The surface that this nanobody covered on ImmR, an HTH-type transcriptional regulator from Bacillota, had two main parts: a helix near the N-terminus, and a long loop toward the C-terminus in which charged and hydrophobic side chains mingled.

Target sequence: MNQETIGKFIAACRKDKELTQTQLAEKLNITNRAVSKWETGKSIPDASIMLDFCKILGISVNELLSGERIAMENYQKKQKKILWNCSKKQIKPKKA

Starting nanobody: QVQLQESGGGLVQPGSSLRLSCAASGFDFNNYDMHWVRQAPGKGPEWVSSITGFGSITWYATSVKGRFSISRDNPSKTLYLQMNSLRPEDSAVYYCARKDPSVYSLGPDALDYRGQGTQVTVSS

Computed backbone of the complex, before any changes:
Amino acid sequence: MNQETIGKFIAACRKDKELTQTQLAEKLNITNRAVSKWETGKSIPDASIMLDFCKILGISVNELLSGERIAMENYQKKQKKILWNCSKKQIKPKKA
Amino acid sequence: QVQLQESGGGLVQPGSSLRLSCAASGFDFNNYDMHWVRQAPGKGPEWVSSITGFGSITWYATSVKGRFSISRDNPSKTLYLQMNSLRPEDSAVYYCARKDPSVYSLGPDALDYRGQGTQVTVSS
């Protein structure tokens, strides 16, 4: 695991949100050069902005630091049944 | 109305391939991460694979990595699962599911809708 892997992951997540580096930088009140440094593996996002950064990209801090999306398989052991049963009820999960 | 409809299942021999499809309607498909989940008789649901809204990132359960490939075609609002080298333990009902975008990271509450499922049976 290295900063190059994290940087490629950041670029993929950003592109999947249809954001340019400049647009991401604007949302975080930073320069687009900082985003470029992250994506080329020269640095990682600072702790002061890391939560906002992950929120914008729709990832967790653990996923960011791993440079990959995290598999759901261990999380689903006991609580999966509750989720599927709720989806079969006529009441939809609330949205927004 | 959010709707997801899976198709493409069947009865096949071990080593065969199948491609599952999921037709989506009633929501802006491009904005949603999509997932395949399967459930075998007597077992709880098992996550299989996921893909981001524009397909930039795909990821897989260890049990299927290297054999299955998730993809999507956003213009046609269709999610796919290409299943190669099928094994008897892959037998299950396969569901496509949508991630609730307001839930960051994973959890059982992350999946808000699913389809009726399509049966895949791999038998010698």

All structures and effects on binding came from computational prediction, not from measurement. Each chain is numbered sequentially, without an antibody numbering scheme. Every mutation was made in the binder, on the current lead, which was at first the starting design.

## Round 1: S50D

S50 in CDR2 had no stable contact with the target. Relative to the current lead, S50D weakened the predicted association. The variant could not be placed reliably, so contacts did not explain the loss.

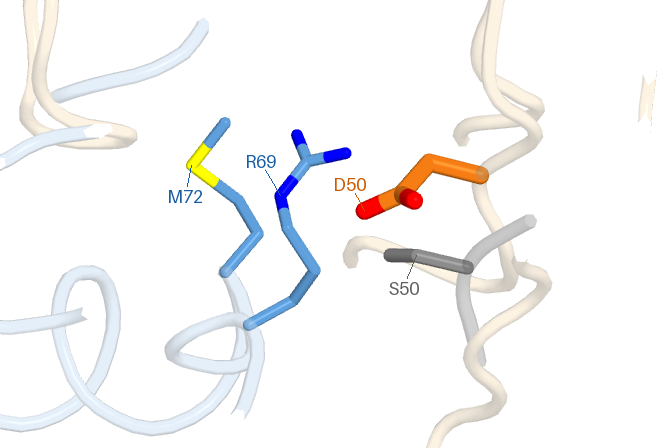
S50D, with the old side chain in gray, the new one in orange, and target residues R69 and M72 in blue. Only one of the repeated predictions is pictured each time, with dashes for its possible hydrogen bonds; a bond that most other predictions lack is treated as absent in the text.

## Round 2: R98S+D112S

In CDR3, R98 made no lasting target contact, and D112 only grazed the target's S87. With R98S+D112S, association was predicted to be less favorable than for the current lead. No dependable binding geometry emerged, and neither mutation could be blamed alone.

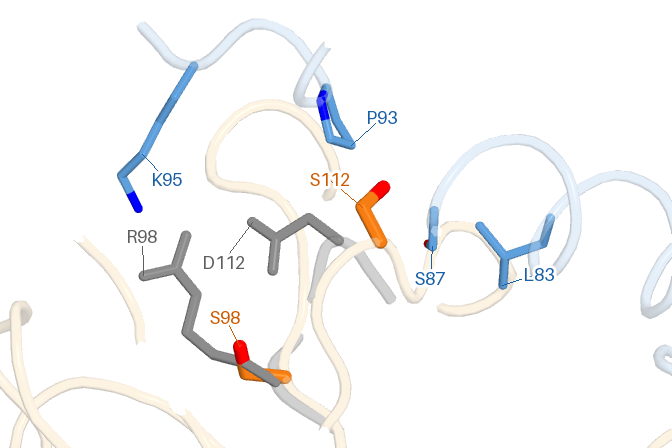
R98S+D112S overlaid on the earlier pose, with target residues L83, S87, P93 and K95.

## Round 3: L106Y

L106 in CDR3 rested against the target's I70. For L106Y, the model returned essentially unaltered binding, and leucine was kept. The tyrosine's contacts were uncertain, but the position seemed to tolerate a larger, aromatic side chain.

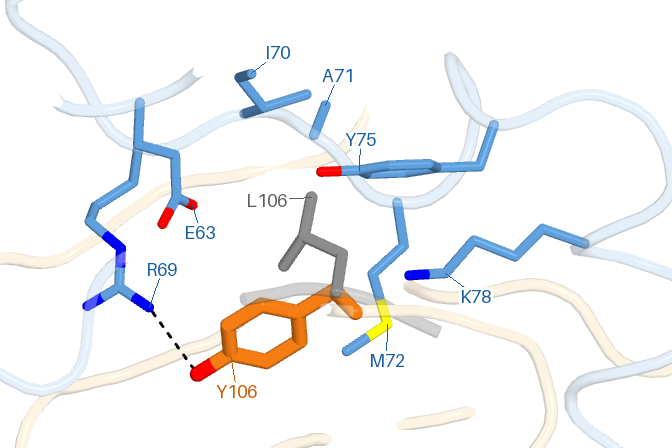
L106Y among target residues including E63, I70, M72 and Y75.

## Round 4: W59N

W59 in CDR2 lay against the target's R69 and hydrogen-bonded to the backbone of its I70. Against the current lead, W59N lost on predicted binding. Its placement was unresolved, but a small amide probably could not replace an indole, which offers a broad face and a hydrogen-bond donor together.

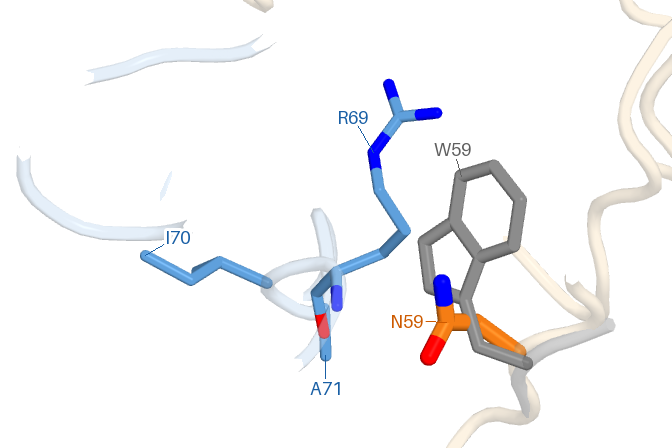
W59N overlaid on the earlier pose, with target residues R69, I70 and A71.

## Round 5: I57W

I57 in CDR2 touched F9 and A12 on the target's helix. The computed effect of I57W was about neutral, and it was not adopted. Tryptophan kept those contacts and also reached the target's C13, D16 and R69. However, the binder's W59 lost its hydrogen bond, so gains and losses may have cancelled.

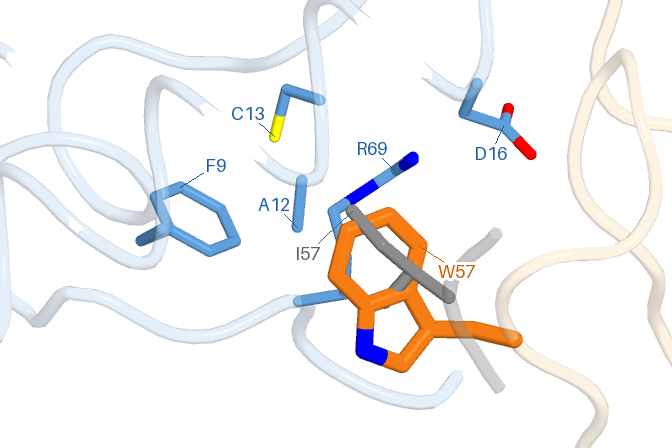
I57W with target residues F9, A12, C13, D16 and R69.

## Round 6: L111K

L111 in CDR3 nestled against the target's M72 and L83. Once L111K was introduced, the modelled interaction weakened. No reliable pose was found, though a charged amine would plausibly be costly between these hydrophobic side chains.

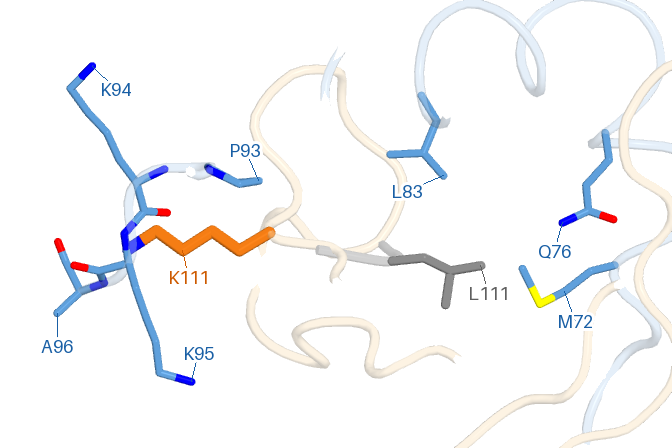
L111K overlaid on the earlier pose, with target residues including M72, Q76 and L83.

## Round 7: S56L

S56 in CDR2 touched the target's D16 and hydrogen-bonded to it through both side chain and backbone. S56L strengthened the predicted association, and this variant became the current lead. Leucine gave up the hydroxyl's bond, kept the backbone's, and packed against the target's K15 as well as D16. Lysine has a long hydrocarbon stem, and covering it may have been worth more than the lost hydrogen bond.

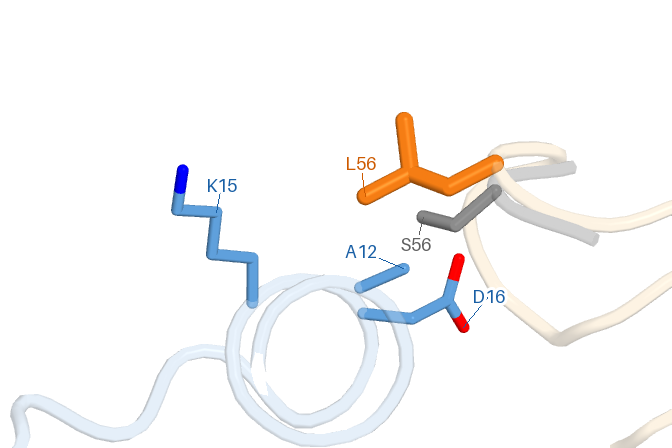
S56L with target residues A12, K15 and D16.

## Round 8: W59N

In the lead carrying L56, W59 still met the target's R69 and the backbone of its I70. With W59N, association was strongly disfavored in the prediction. Again no clear pose emerged, and the improvement nearby had apparently not made the indole dispensable.

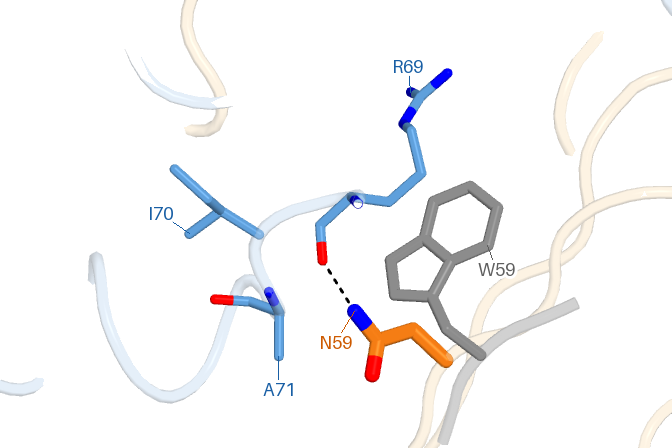
W59N beside target residues R69, I70 and A71.

## Round 9: D112R

D112 in CDR3 had no persistent partner on the target. For the charge reversal D112R, the model indicated roughly unchanged binding, and the lead stood. Arginine found no partner either, although the binder shifted and shed some other CDR3 contacts. This tolerance hinted that R98S had been the costlier mutation in round 2.

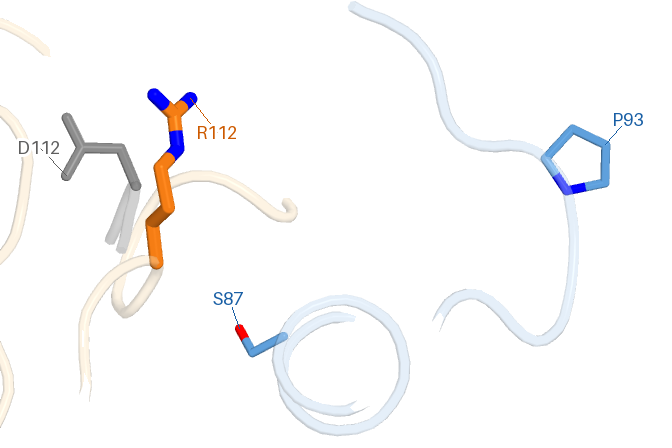
D112R with target residues S87 and P93.

## Round 10: L56Y+L111F

L56 lay against the target's K15 and D16, while L111 had no steady contact in this lead. L56Y+L111F about tied on predicted binding and was set aside. Tyrosine kept the leucine's contacts and added the target's A12, and phenylalanine reached its M72. The rings seemed to fit without bringing a net benefit.

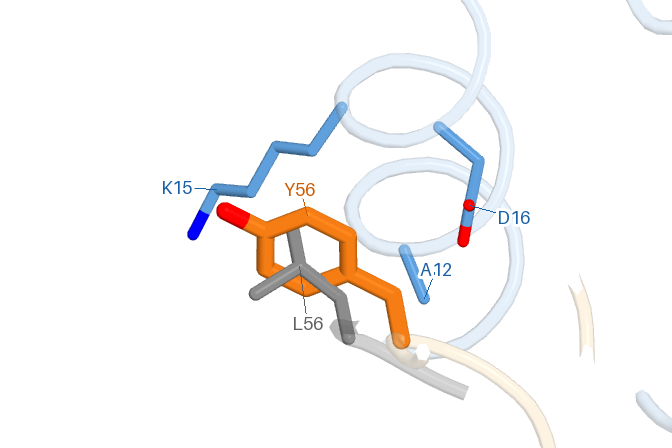
L56Y with target residues A12, K15 and D16.

## Round 11: G55P

G55 in CDR2 made a backbone hydrogen bond to the target's D16. The computed effect of G55P was a large reduction in binding. The complex could not be modelled with confidence, but proline lacks a backbone NH and restricts how a loop bends, so it probably disrupted that bond or the turn supporting it.

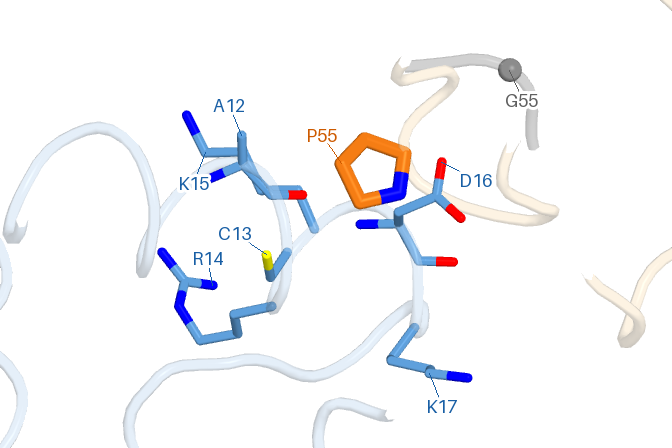
G55P overlaid on the earlier pose, with target residues A12 through K17.

## Round 12: P108L

P108 in CDR3 touched the target's I82. Once P108L was introduced, the modelled interaction strengthened, and the mutation joined S56L in the current lead. Leucine packed against the target's M72, and the binder settled differently: its framework W47 gained a backbone hydrogen bond to the target's N74, while its T62 let go of the target's E73. The longer hydrophobic side chain, a freer backbone, or both may have helped.

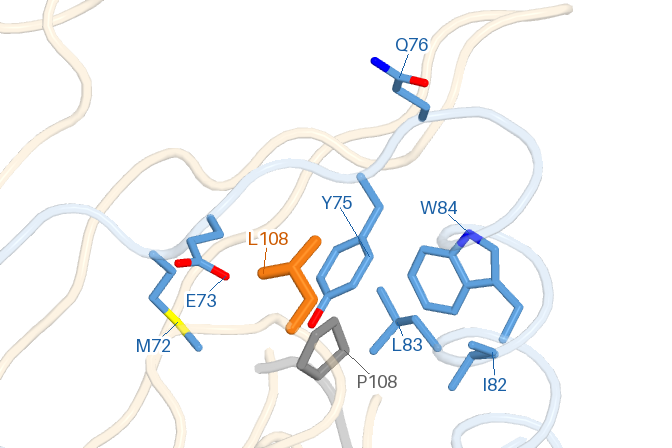
P108L with target residues including M72, Y75 and I82.

## Round 13: G53R

G53 in CDR2 hydrogen-bonded through its backbone to the target's D16. Relative to the current lead, G53R greatly weakened the predicted association. Arginine bonded to the backbone of D16 and formed a salt bridge with the target's E18. But the binder moved, its D33 lost a salt bridge to the target's R69, and its G55 released D16. An attractive new ion pair seemingly came at the expense of more valuable contacts.

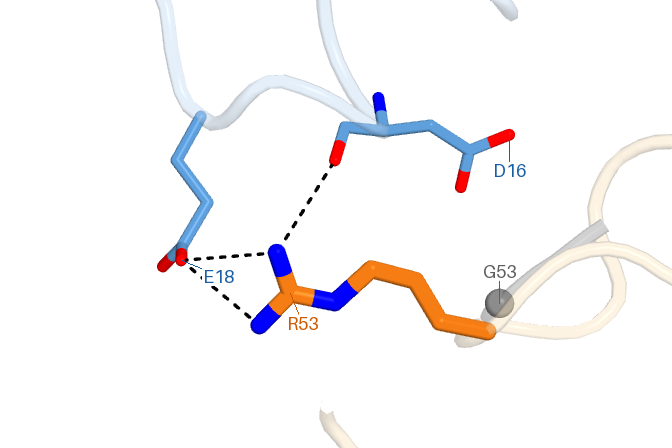
G53R with target residues D16 and E18.

## Round 14: D33K+W59D

D33 in CDR1 paired with the target's R69 while sitting near the like charge of its D16. The binder's W59 covered the target's R69 and I70. With D33K+W59D, predicted association was heavily disfavored, and no trustworthy pose remained. Lysine may have repelled R69 while aspartate removed the aromatic packing, but their shares could not be separated.

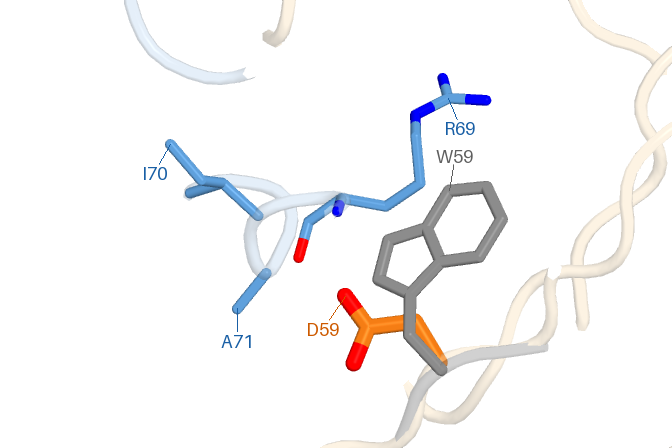
W59D overlaid on the earlier pose, with target residues R69, I70 and A71.

## Round 15: G26A+F54G

G26 in CDR1 had no regular target contact. F54 in CDR2 leaned on the target's D16 and E18, with a backbone hydrogen bond to D16. For G26A+F54G, the model gave improved binding, and both mutations entered the current lead.

A26 made no contact either, G54 kept the backbone bond, and the binder's R114 gained the target's C86. Glycine may have eased the turn and spared an aromatic ring its acidic surroundings, although neither mutation was tested alone.

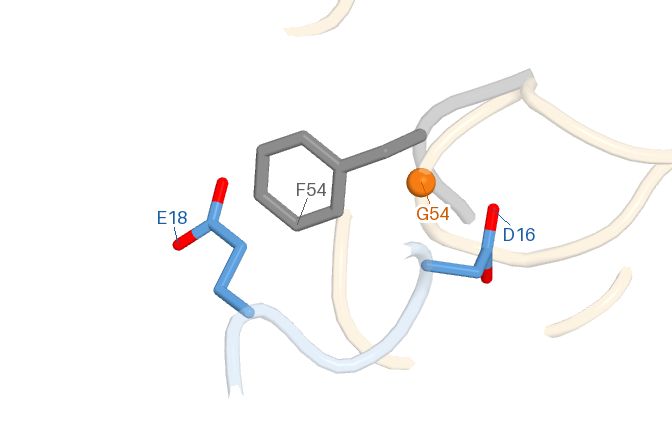
F54G with target residues D16 and E18.

## Round 16: D33A+W59N

The binder's D33 and W59 both held the target's R69, one by charge and the other by packing. Against the current lead, D33A+W59N lost by a wide margin on predicted binding. The new contacts could not be established. W59N had been damaging by itself, so the cost of D33A remained unknown.

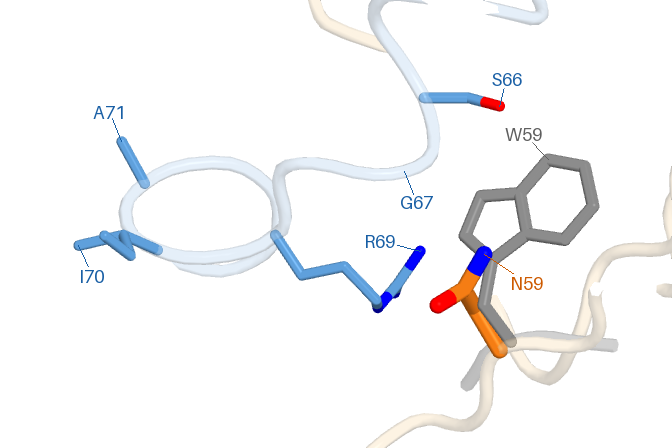
W59N with target residues S66, G67, R69, I70 and A71.

## Round 17: G55Y+Y113I

G55 bonded through its backbone to the target's D16, and Y113 in CDR3 lay along the target's K88. The computed effect of G55Y+Y113I was a steep reduction in binding. Y55 kept the backbone bond, but I113 had no stable partner, and the binder shifted, losing packing at L106 and L108. Strain in the CDR2 turn or the missing ring at 113 could have been responsible.

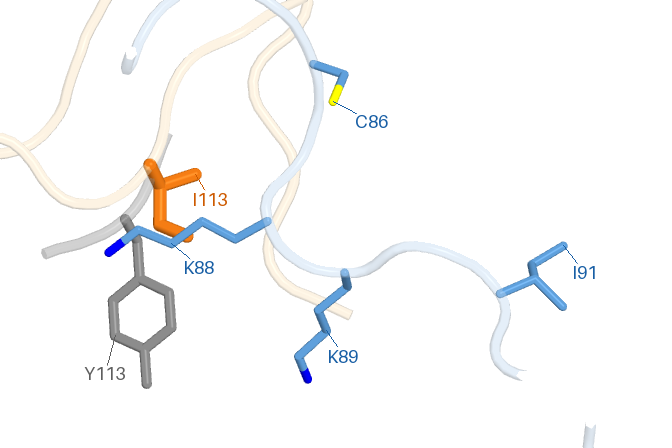
Y113I with target residues C86, K88, K89 and I91.

## Round 18: L106R+D112S

In this lead, L106 touched the target's I70 and E73, and D112 touched its K88. They also made main-chain hydrogen bonds with E73 and K88, respectively. After L106R+D112S, the modelled interaction persisted at about the same strength, and the lead was retained. Arginine lay against the target's Y75, while serine had no lasting contact. In the shifted pose, the binder's T62 regained hydrogen bonds to the target's E73, perhaps offsetting the losses.

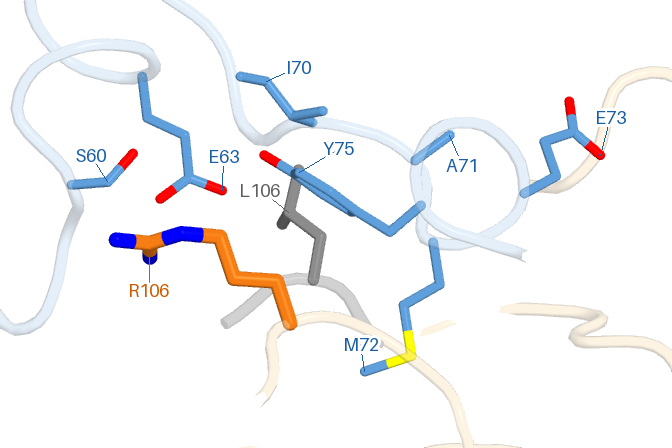
L106R with target residues including I70, E73 and Y75.

## Round 19: W59N+L108P

W59 engaged the target's R69 and I70, and L108 sat against its M72 and Y75. Relative to the current lead, W59N+L108P sharply weakened the predicted association. Asparagine bonded to the backbone of the target's R69 and touched its A71, while proline met its L83. The binder moved, and its H35 also left the target's M72. Both mutations probably contributed, since each new residue had been the poorer choice in earlier single comparisons.

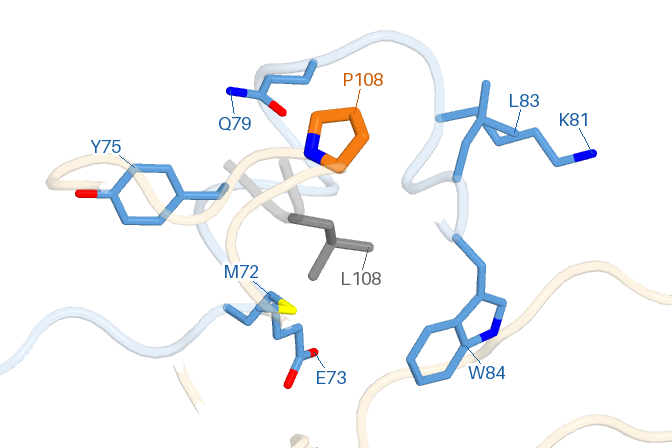
L108P with target residues including M72, Y75 and L83.

## What the target favored

The best design carried G26A+F54G+S56L+P108L. It ranked far above the start in predicted binding, and its interface was modelled with moderate confidence.

Final nanobody: QVQLQESGGGLVQPGSSLRLSCAASAFDFNNYDMHWVRQAPGKGPEWVSSITGGGLITWYATSVKGRFSISRDNPSKTLYLQMNSLRPEDSAVYYCARKDPSVYSLGLDALDYRGQGTQVTVSS

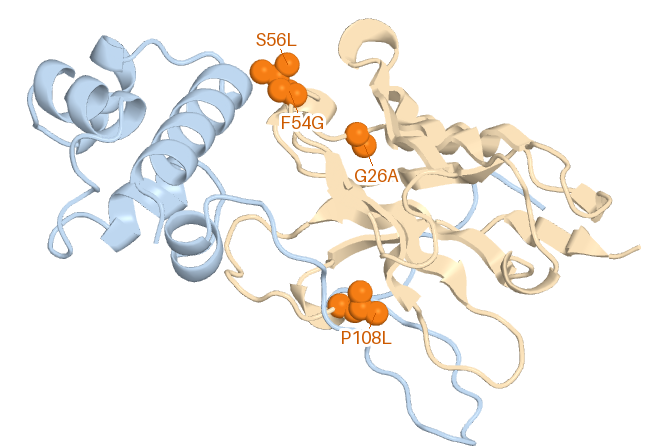
The final complex, with the target in pale blue, the binder in pale orange, and side chains that differ from the start as orange spheres.

On the target's helix, the predictions favored a CDR2 turn that offered backbone hydrogen bonds to D16. That meant glycine at binder positions 53 and 55, probably at 54 too, and leucine at 56 to cover the target's K15. At the target's R69, they favored tryptophan at binder position 59 and, less certainly, aspartate at 33.

Along the rest of the target's loop, they favored hydrophobic side chains: leucine at binder position 108 against M72 and Y75, and a nonpolar residue at 111 near M72 and W84. The binder's framework residues V37, P45 and W47 also covered this loop but were never varied. Binder positions 57, 106 and 112 accepted substitutions without a net gain.

The predictions argued against trading the binder's W59 for a small polar residue, stiffening or crowding its CDR2 turn, and placing aspartate at 50 or lysine at 111. Extra contacts alone did not ensure better predicted binding, particularly when they disturbed the hold on the target's D16 and R69.